# Interface mutations in a minibinder against a bacterial HTH cro/C1-type domain-containing protein

The target was a bacterial HTH cro/C1-type domain-containing protein.

Target sequence: METKNIILELRNKNSLSQEELAEKVFVTRQAVSRWENGETVPNTETLKLLSQLFDVSINTILGSPRKLICQCCGMPLEDVSMSRENDGSFNEDYCKWCYADGNYTYHDMDDLIDVCVKHMTGEGFNEDQARSYMKDMLPKLDYWKQHVKHQDGAES

Starting binder sequence: GKKEIDMLIFGLFMKIYALVHMVDQYREKVASGEASDEELAQMKKNIKAFYRSVKKAAKKLRKIIKKAGDKDNMILLEINERRLKEAMQ

The two are predicted to dock like this:
Amino acid sequence: METKNIILELRNKNSLSQEELAEKVFVTRQAVSRWENGETVPNTETLKLLSQLFDVSINTILGSPRKLICQCCGMPLEDVSMSRENDGSFNEDYCKWCYADGNYTYHDMDDLIDVCVKHMTGEGFNEDQARSYMKDMLPKLDYWKQHVKHQDGAES
Amino acid sequence: GKKEIDMLIFGLFMKIYALVHMVDQYREKVASGEASDEELAQMKKNIKAFYRSVKKAAKKLRKIIKKAGDKDNMILLEINERRLKEAMQ
Repeated sequence: METKNIILELRNKNSLSQEELAEKVFVTRQAVSRWENGETVPNTETLKLLSQLFDVSINTILGSPRKLICQCCGMPLEDVSMSRENDGSFNEDYCKWCYADGNYTYHDMDDLIDVCVKHMTGEGFNEDQARSYMKDMLPKLDYWKQHVKHQDGAES
Repeated sequence: GKKEIDMLIFGLFMKIYALVHMVDQYREKVASGEASDEELAQMKKNIKAFYRSVKKAAKKLRKIIKKAGDKDNMILLEINERRLKEAMQ
């Protein structure tokens, strides 16, 4: 879905006129009209205000051009599972279980693997399969590339 | 409480993620031609068993979330249920 349709849908969902939306994000009504006709896209500052106003990530407002995954655990991100900074703004790099209140939940890859494996297993998918999968996948994520390189670099 | 529901939702995400991985592995093995008929049959059996387990977990969690009135986790559950359907296509 394109940004023009997303902004229109969010405005209607919140029972706002174009003028009322314009007032809330400090633009003219004509600017809102141009967004909704697809003539322009809101700038970065206005996208932040729209994101705050509608409680929707900037990626979602832009039509989800990137398929976001948590850089700590690898889960696909949705607005409702996306982590937030202390001011309530979205952090598009992590899920809410891996980053909360300005802090990372997991500092040791093995601790995260243990937690994930506990929740991944069942009939037909055992602990060894889950652990092997996680050990292959996690080092490819940005969070663990930085931690692994930093921890290992002191000895190389 | 809310922390317990969050952990159950996280767990459901992880199960669906594992299921998608299992289906992708199966598809890769079929495409490569490297797996025996017995190996493919066993992989399919494991996928079906795990899918039933994940569906059961989702159904139980839906009741818990609905009873608690937790709107955000209901959205996450519905997204997970869609992903679960898509994984089996």

All structures and effects on binding described here were computational predictions, not measurements.

## 1. Mutant A18L

A18L, in binder helix 1, was flagged for lower predicted affinity than the starting design, which remained the incumbent. Alanine had rested against target F125, and leucine also reached target M120 and Y133. However, binder M14 lost target C116, and binder K15 lost its hydrogen bond to the target T121 backbone. The added bulk may have displaced these neighbours.

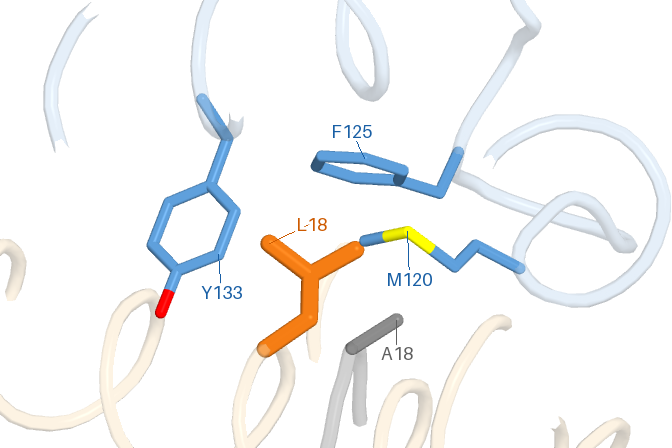
Binder mutation A18L, with the old side chain in gray, the new one in orange and target M120, F125 and Y133 in blue. In every panel, a dashed line is a polar contact in that particular model; the description keeps to bonds found in a majority of the models.

## 2. Mutant F50S/R83W

The variant carrying F50S in helix 2 and R83W in helix 3 was predicted to engage the target about as strongly as the incumbent, and was not retained. Binder F50 had lain against target G122 and F125 and shared a backbone hydrogen bond with E123, which serine only grazed. Binder W83 kept target P76 but could not replace arginine's salt bridge to target E78. The contacts did not explain why these losses were tolerated.

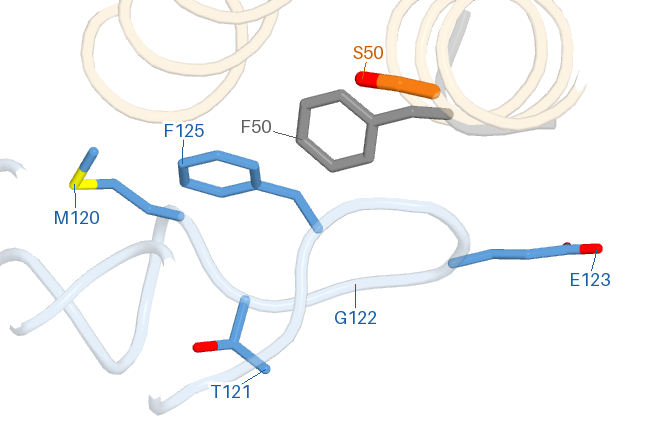
Binder mutation F50S beside target G122, E123 and F125.

## 3. Mutant F10L

F10L, in helix 1, was expected to keep roughly the incumbent's affinity and was not carried forward. Phenylalanine had touched target M75, W97 and C116, whereas leucine reached only W97. Elsewhere, binder L76 gained target E78. A smaller hydrophobic side chain apparently sufficed in this background.

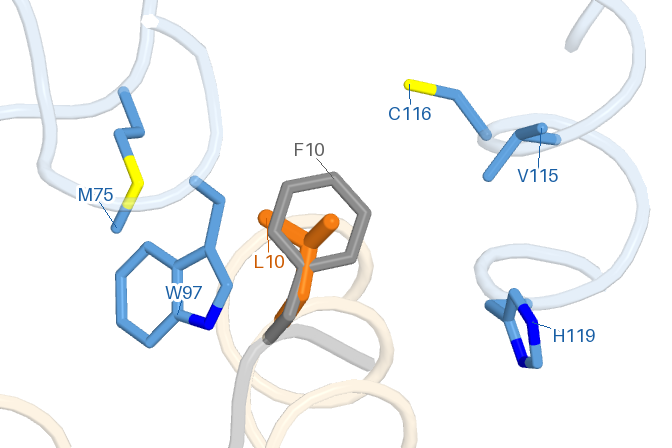
Binder mutation F10L among target M75, W97 and C116.

## 4. Mutant G11L/H21M

When G11L and H21M were applied to helix 1, modelled binding weakened, and the incumbent stood. Leucine settled against target H119, which glycine had scarcely reached, while methionine preserved histidine's contact with target Y133. Binder M7 lost target H119, and binder K15 lost its bond to the target T121 backbone. Crowding around H119 was a possible cause, but neither mutation was examined alone.

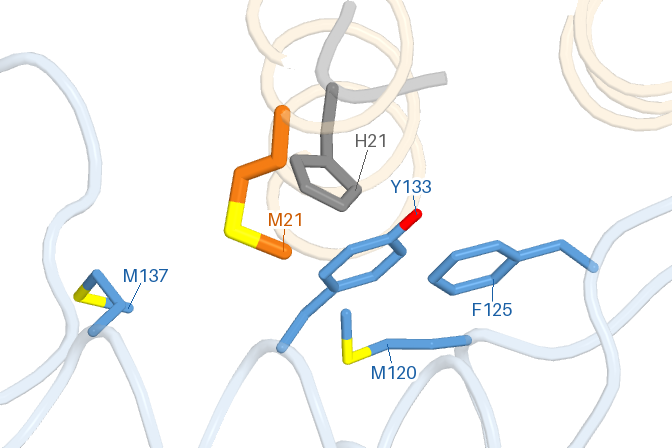
Binder mutation H21M near target F125, Y133 and M137.

## 5. Mutant R83M

For R83M, in helix 3, the predicted affinity was about level with the incumbent's, and the mutation was set aside. Methionine maintained arginine's contact with target P76 but, being uncharged, gave up the salt bridge to target E78. Together with mutant 2, this suggested that the ion pair contributed little, as is common where water competes for charged groups.

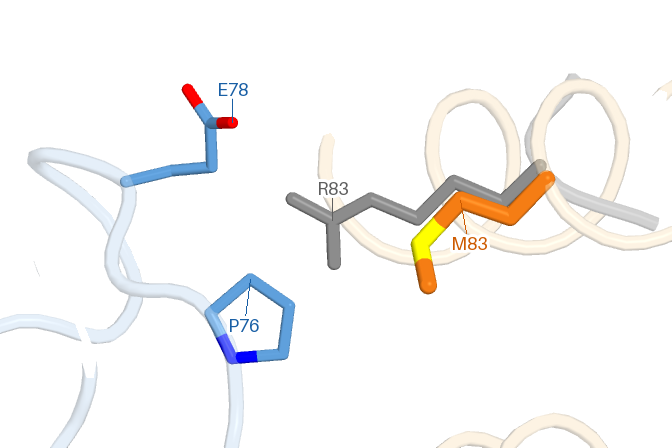
Binder mutation R83M beside target P76 and E78.

## 6. Mutant F50D

The F50D variant engaged the target about as strongly as the incumbent in the predictions and was not adopted. Aspartate kept target F125 but lost G122 and the backbone bond with E123. Contacts also shifted on helix 1, where binder K15 moved its hydrogen bond from the backbone of target T121 to that of G122 and gained F125. Such rearrangements may have offset removal of the ring.

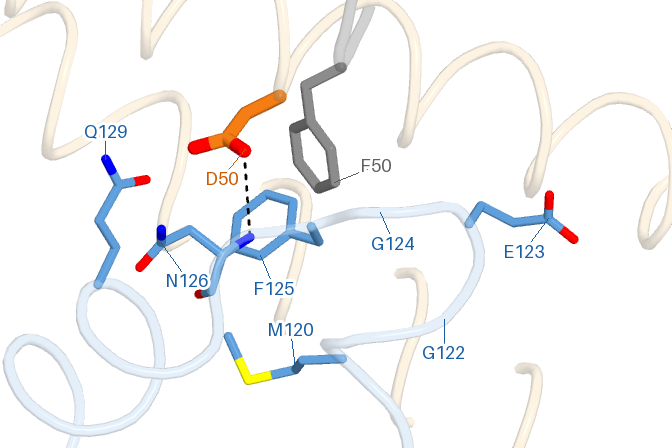
Binder mutation F50D alongside target G122, E123, G124 and F125.

## 7. Mutant D6E

D6E, in helix 1, was predicted to gain affinity and became the incumbent. Aspartate had formed a salt bridge with target K96 and a backbone hydrogen bond to target W97. Glutamate kept the backbone bond and exchanged the salt bridge for a side-chain hydrogen bond to W97. On helix 3, binder D72 gained target V80, binder N73 hydrogen-bonded to target K96, and binder L76 reached target E78. The extra methylene may have let both helices sit more favorably while preserving the negative charge.

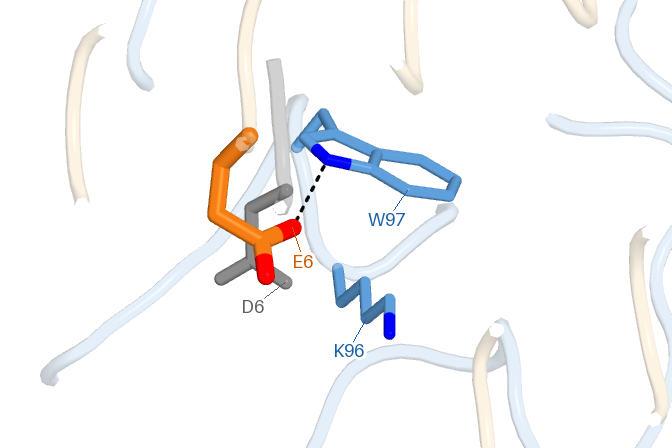
Binder mutation D6E beside target K96 and W97.

## 8. Mutant A49Y/D72I

When A49Y in helix 2 and D72I in helix 3 were added to the D6E incumbent, binding was expected to weaken, so both were dropped. Tyrosine touched only target E123, as alanine had. Isoleucine lost aspartate's contact with target V80 and merely brushed K96. The new hydrogen bonds from binder E6 and N73 also disappeared. Despite gains elsewhere, the pair seemed to undo the arrangement that accompanied D6E, although their effects could not be separated.

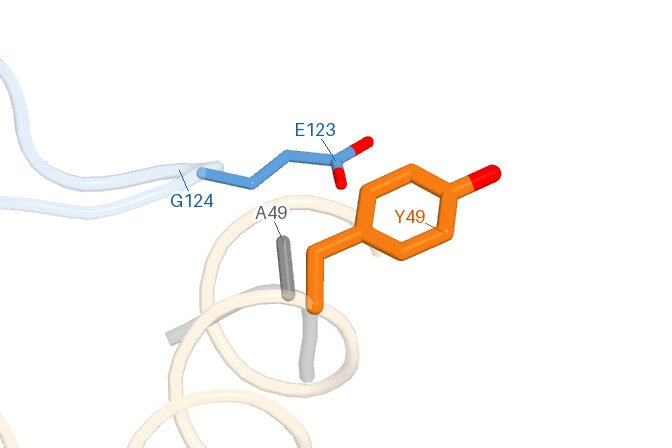
Binder mutation A49Y near target E123 and G124.

## 9. Mutant E6V

E6V was flagged for a fall in computed affinity, and glutamate was kept. Valine preserved the backbone hydrogen bond to target W97 but replaced the side-chain bond with nonpolar contact. A short, branched, uncharged residue probably suited this site, next to the positively charged target K96, less well than a long acidic one.

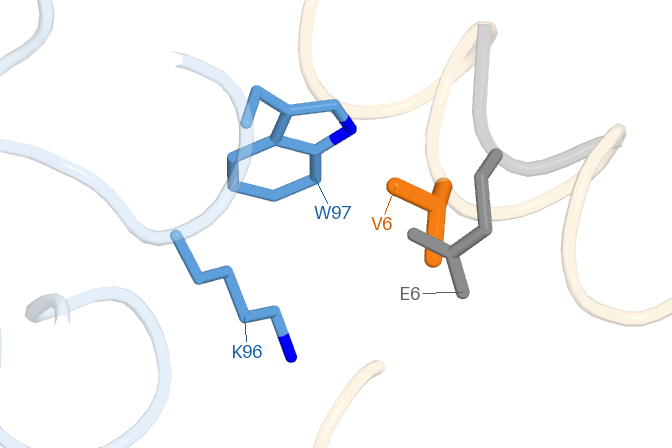
Binder mutation E6V beside target K96 and W97.

## 10. Mutant F50Q/N73E

The F50Q/N73E variant was modelled as engaging the target less strongly than the incumbent and was discarded. Glutamine hydrogen-bonded to the target M120 backbone but gave up phenylalanine's contacts with G122, E123 and F125. On helix 3, binder E73 lost asparagine's bond to target K96 and found no stable partner. Because other polar residues had been tolerated at binder position 50, the decline could not simply be assigned to the missing ring.

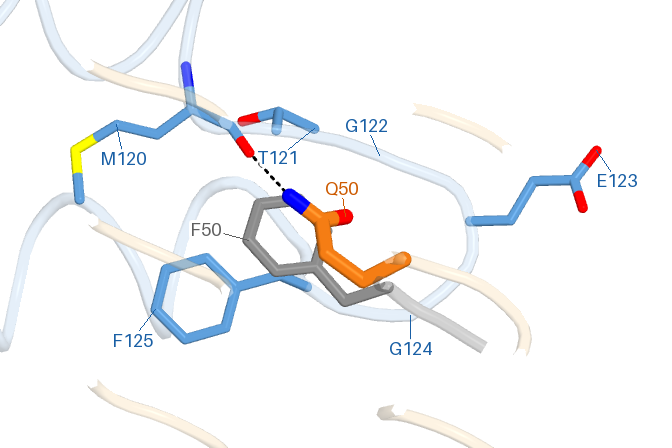
Binder mutation F50Q alongside target residues M120 to F125.

## 11. Mutant I75E

I75E, in helix 3, was expected to lose affinity, leaving the incumbent unchanged. Both side chains touched target V80, but glutamate brought a charge to a nonpolar partner. Binder D72 also lost target V80, and the side-chain hydrogen bonds from binder E6 and N73 disappeared. Isoleucine was probably the better chemical match for this hydrophobic spot.

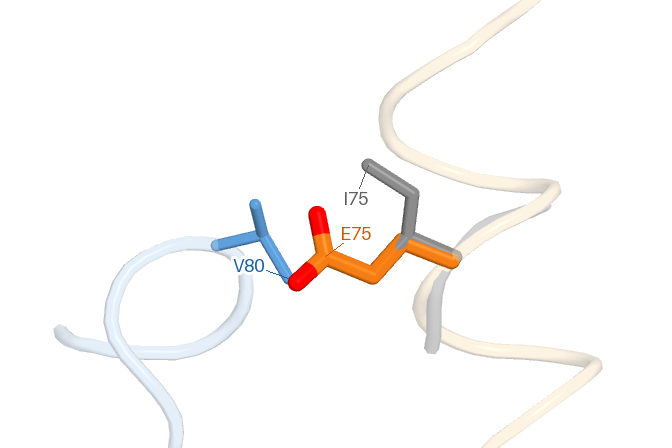
Binder mutation I75E beside target V80.

## 12. Mutant Y17I

When Y17I was applied to helix 1, predicted binding strengthened, and D6E/Y17I became the incumbent. In the preceding incumbent, tyrosine had leaned only on target P76, whereas isoleucine lay against M75, P76 and Y133. Binder A18 gained target M120, binder H21 gained target F125, and binder K15 bonded to the target H119 backbone. The compact side chain may have allowed a closer hydrophobic fit, outweighing losses that included the side-chain bond from binder E6 to target W97.

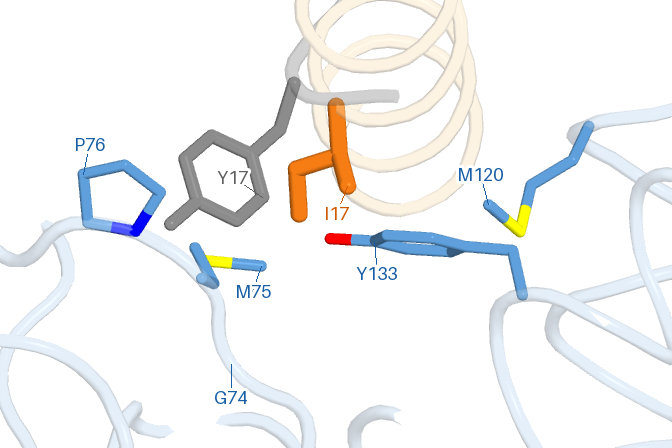
Binder mutation Y17I among target M75, P76 and Y133.

## 13. Mutant E6F/F10M

E6F with F10M was flagged for a large drop in predicted affinity, and neither was retained. Binder F6 lay against target K96 and W97 but lacked glutamate's charge and backbone hydrogen bond. Binder M10 kept target M75 and W97 while losing C116 and H119. Binder I9 and F13 both lost target W97, suggesting that the pair disturbed the fit of helix 1 around that tryptophan.

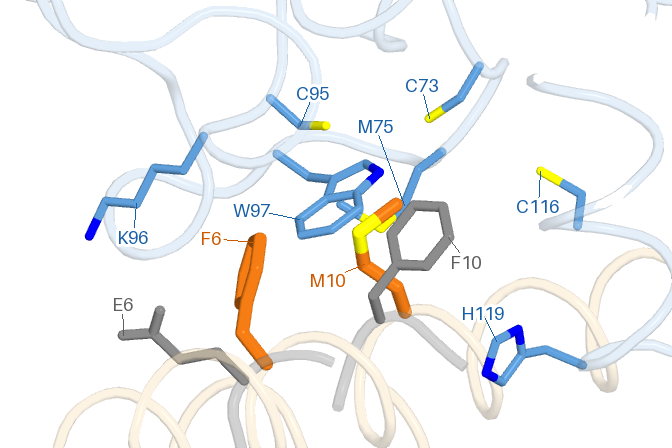
Binder mutations E6F and F10M with target M75, K96, W97, C116 and H119.

## 14. Mutant F10M

The variant carrying F10M alone was predicted to engage the target less strongly than the incumbent and was rejected. Methionine again kept target M75 and W97 but lost C116 and H119. Leucine had been tolerated without those contacts, so methionine's flexibility or the changed background may have mattered. The milder decline than in mutant 13 implied that E6F had added its own penalty there.

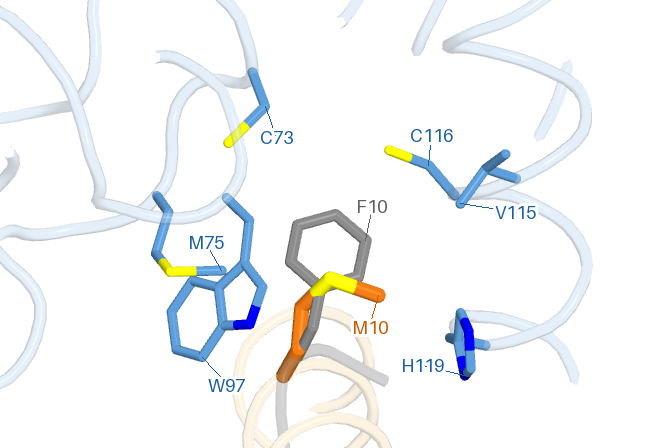
Binder mutation F10M among target M75, W97, C116 and H119.

## 15. Mutant F50L

F50L was computed to lose a great deal of affinity, and the incumbent stood. Leucine retained target F125 but lost M120, G122 and the backbone hydrogen bond with E123. These losses alone did not explain the size of the effect, since serine and aspartate had been tolerated earlier. The ring may have become more important in the D6E/Y17I background, where it also reached target M120.

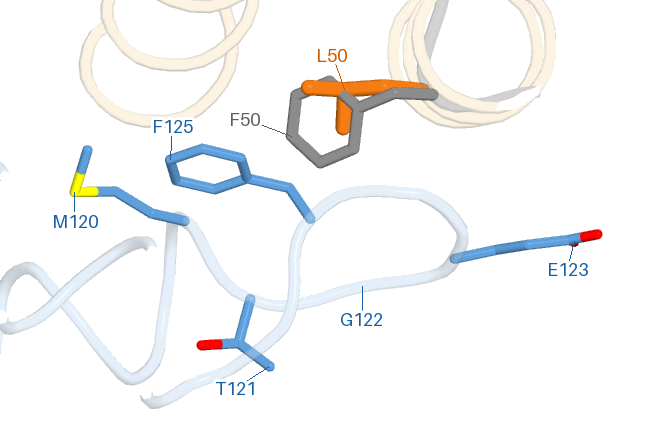
Binder mutation F50L beside target M120, G122, E123 and F125.

## 16. Mutant F13I/F50Y

When F13I in helix 1 and F50Y in helix 2 were applied, binding was expected to strengthen, and both joined the incumbent. Isoleucine preserved phenylalanine's contacts with target M75 and W97. Tyrosine kept a ring against target M120, G122 and F125 and hydrogen-bonded to the M120 backbone, while the backbone bond with E123 was lost. Binder I17 gained target M120, and binder D72 regained target V80. Combining aromatic contact with a hydrogen bond plausibly helped, but neither mutation was isolated.

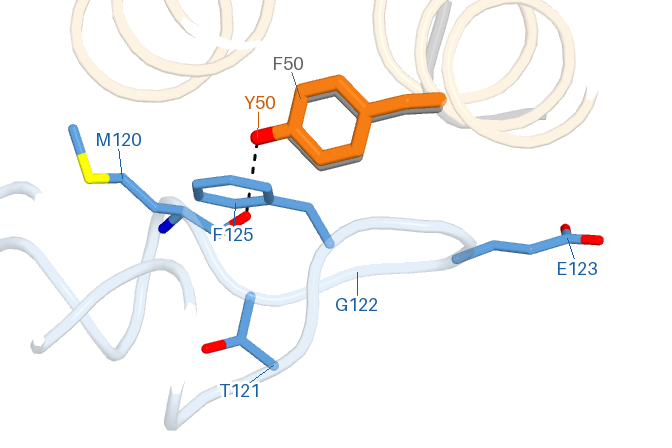
Binder mutation F50Y beside target M120, G122 and F125.

## 17. Mutant M22W/I79R

M22W in helix 1 with I79R in helix 3 registered lower predicted affinity, and the incumbent was kept. Tryptophan extended methionine's contact with target F125 to Q129 and A130. Arginine touched target E78, as isoleucine had, without forming a salt bridge. Binder N46 and I47 gained target F125 while binder A18 and H21 lost it, and binder F10 lost target C116. The bulky indole may have shifted the fit, although I79R could also have been responsible.

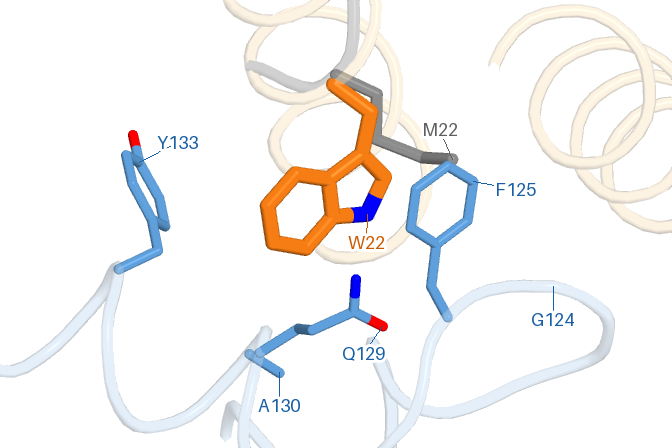
Binder mutation M22W near target F125, Q129 and A130.

## Final design and target preferences

The best design overall was mutant 16, carrying D6E, F13I, Y17I and F50Y. Its predicted binding was far better than that of the starting design, and its interface was modelled with confidence.

Final binder sequence: GKKEIEMLIFGLIMKIIALVHMVDQYREKVASGEASDEELAQMKKNIKAYYRSVKKAAKKLRKIIKKAGDKDNMILLEINERRLKEAMQ

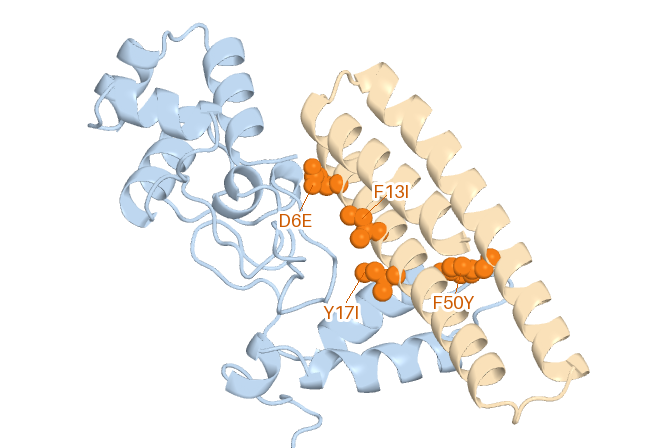
The final complex, with the target in pale blue, the binder in pale orange and the side chains that differ from the start as orange spheres.

The predictions favored a hydrophobic face on binder helix 1, with I9, F10, I13, M14 and I17 covering the surface formed by target M75, W97, C116, M120 and Y133. On this helix they preferred glutamate at position 6, beside target K96 and W97, compact isoleucine at 17 and small alanine at 18. On helix 2, the best design placed tyrosine at position 50, against target F125 and bonded to the target M120 backbone. On helix 3, nonpolar I75 and L76 covered target V80, while the charge at binder position 83 appeared dispensable.

The predictions disfavored hydrophobic residues at binder position 6, methionine at 10, leucine at 18 or 50, and glutamate at 75, although tolerance at 10 and 50 may have depended on the background. They also argued against enlarging a side chain where its new contacts came at the expense of its neighbours' fit.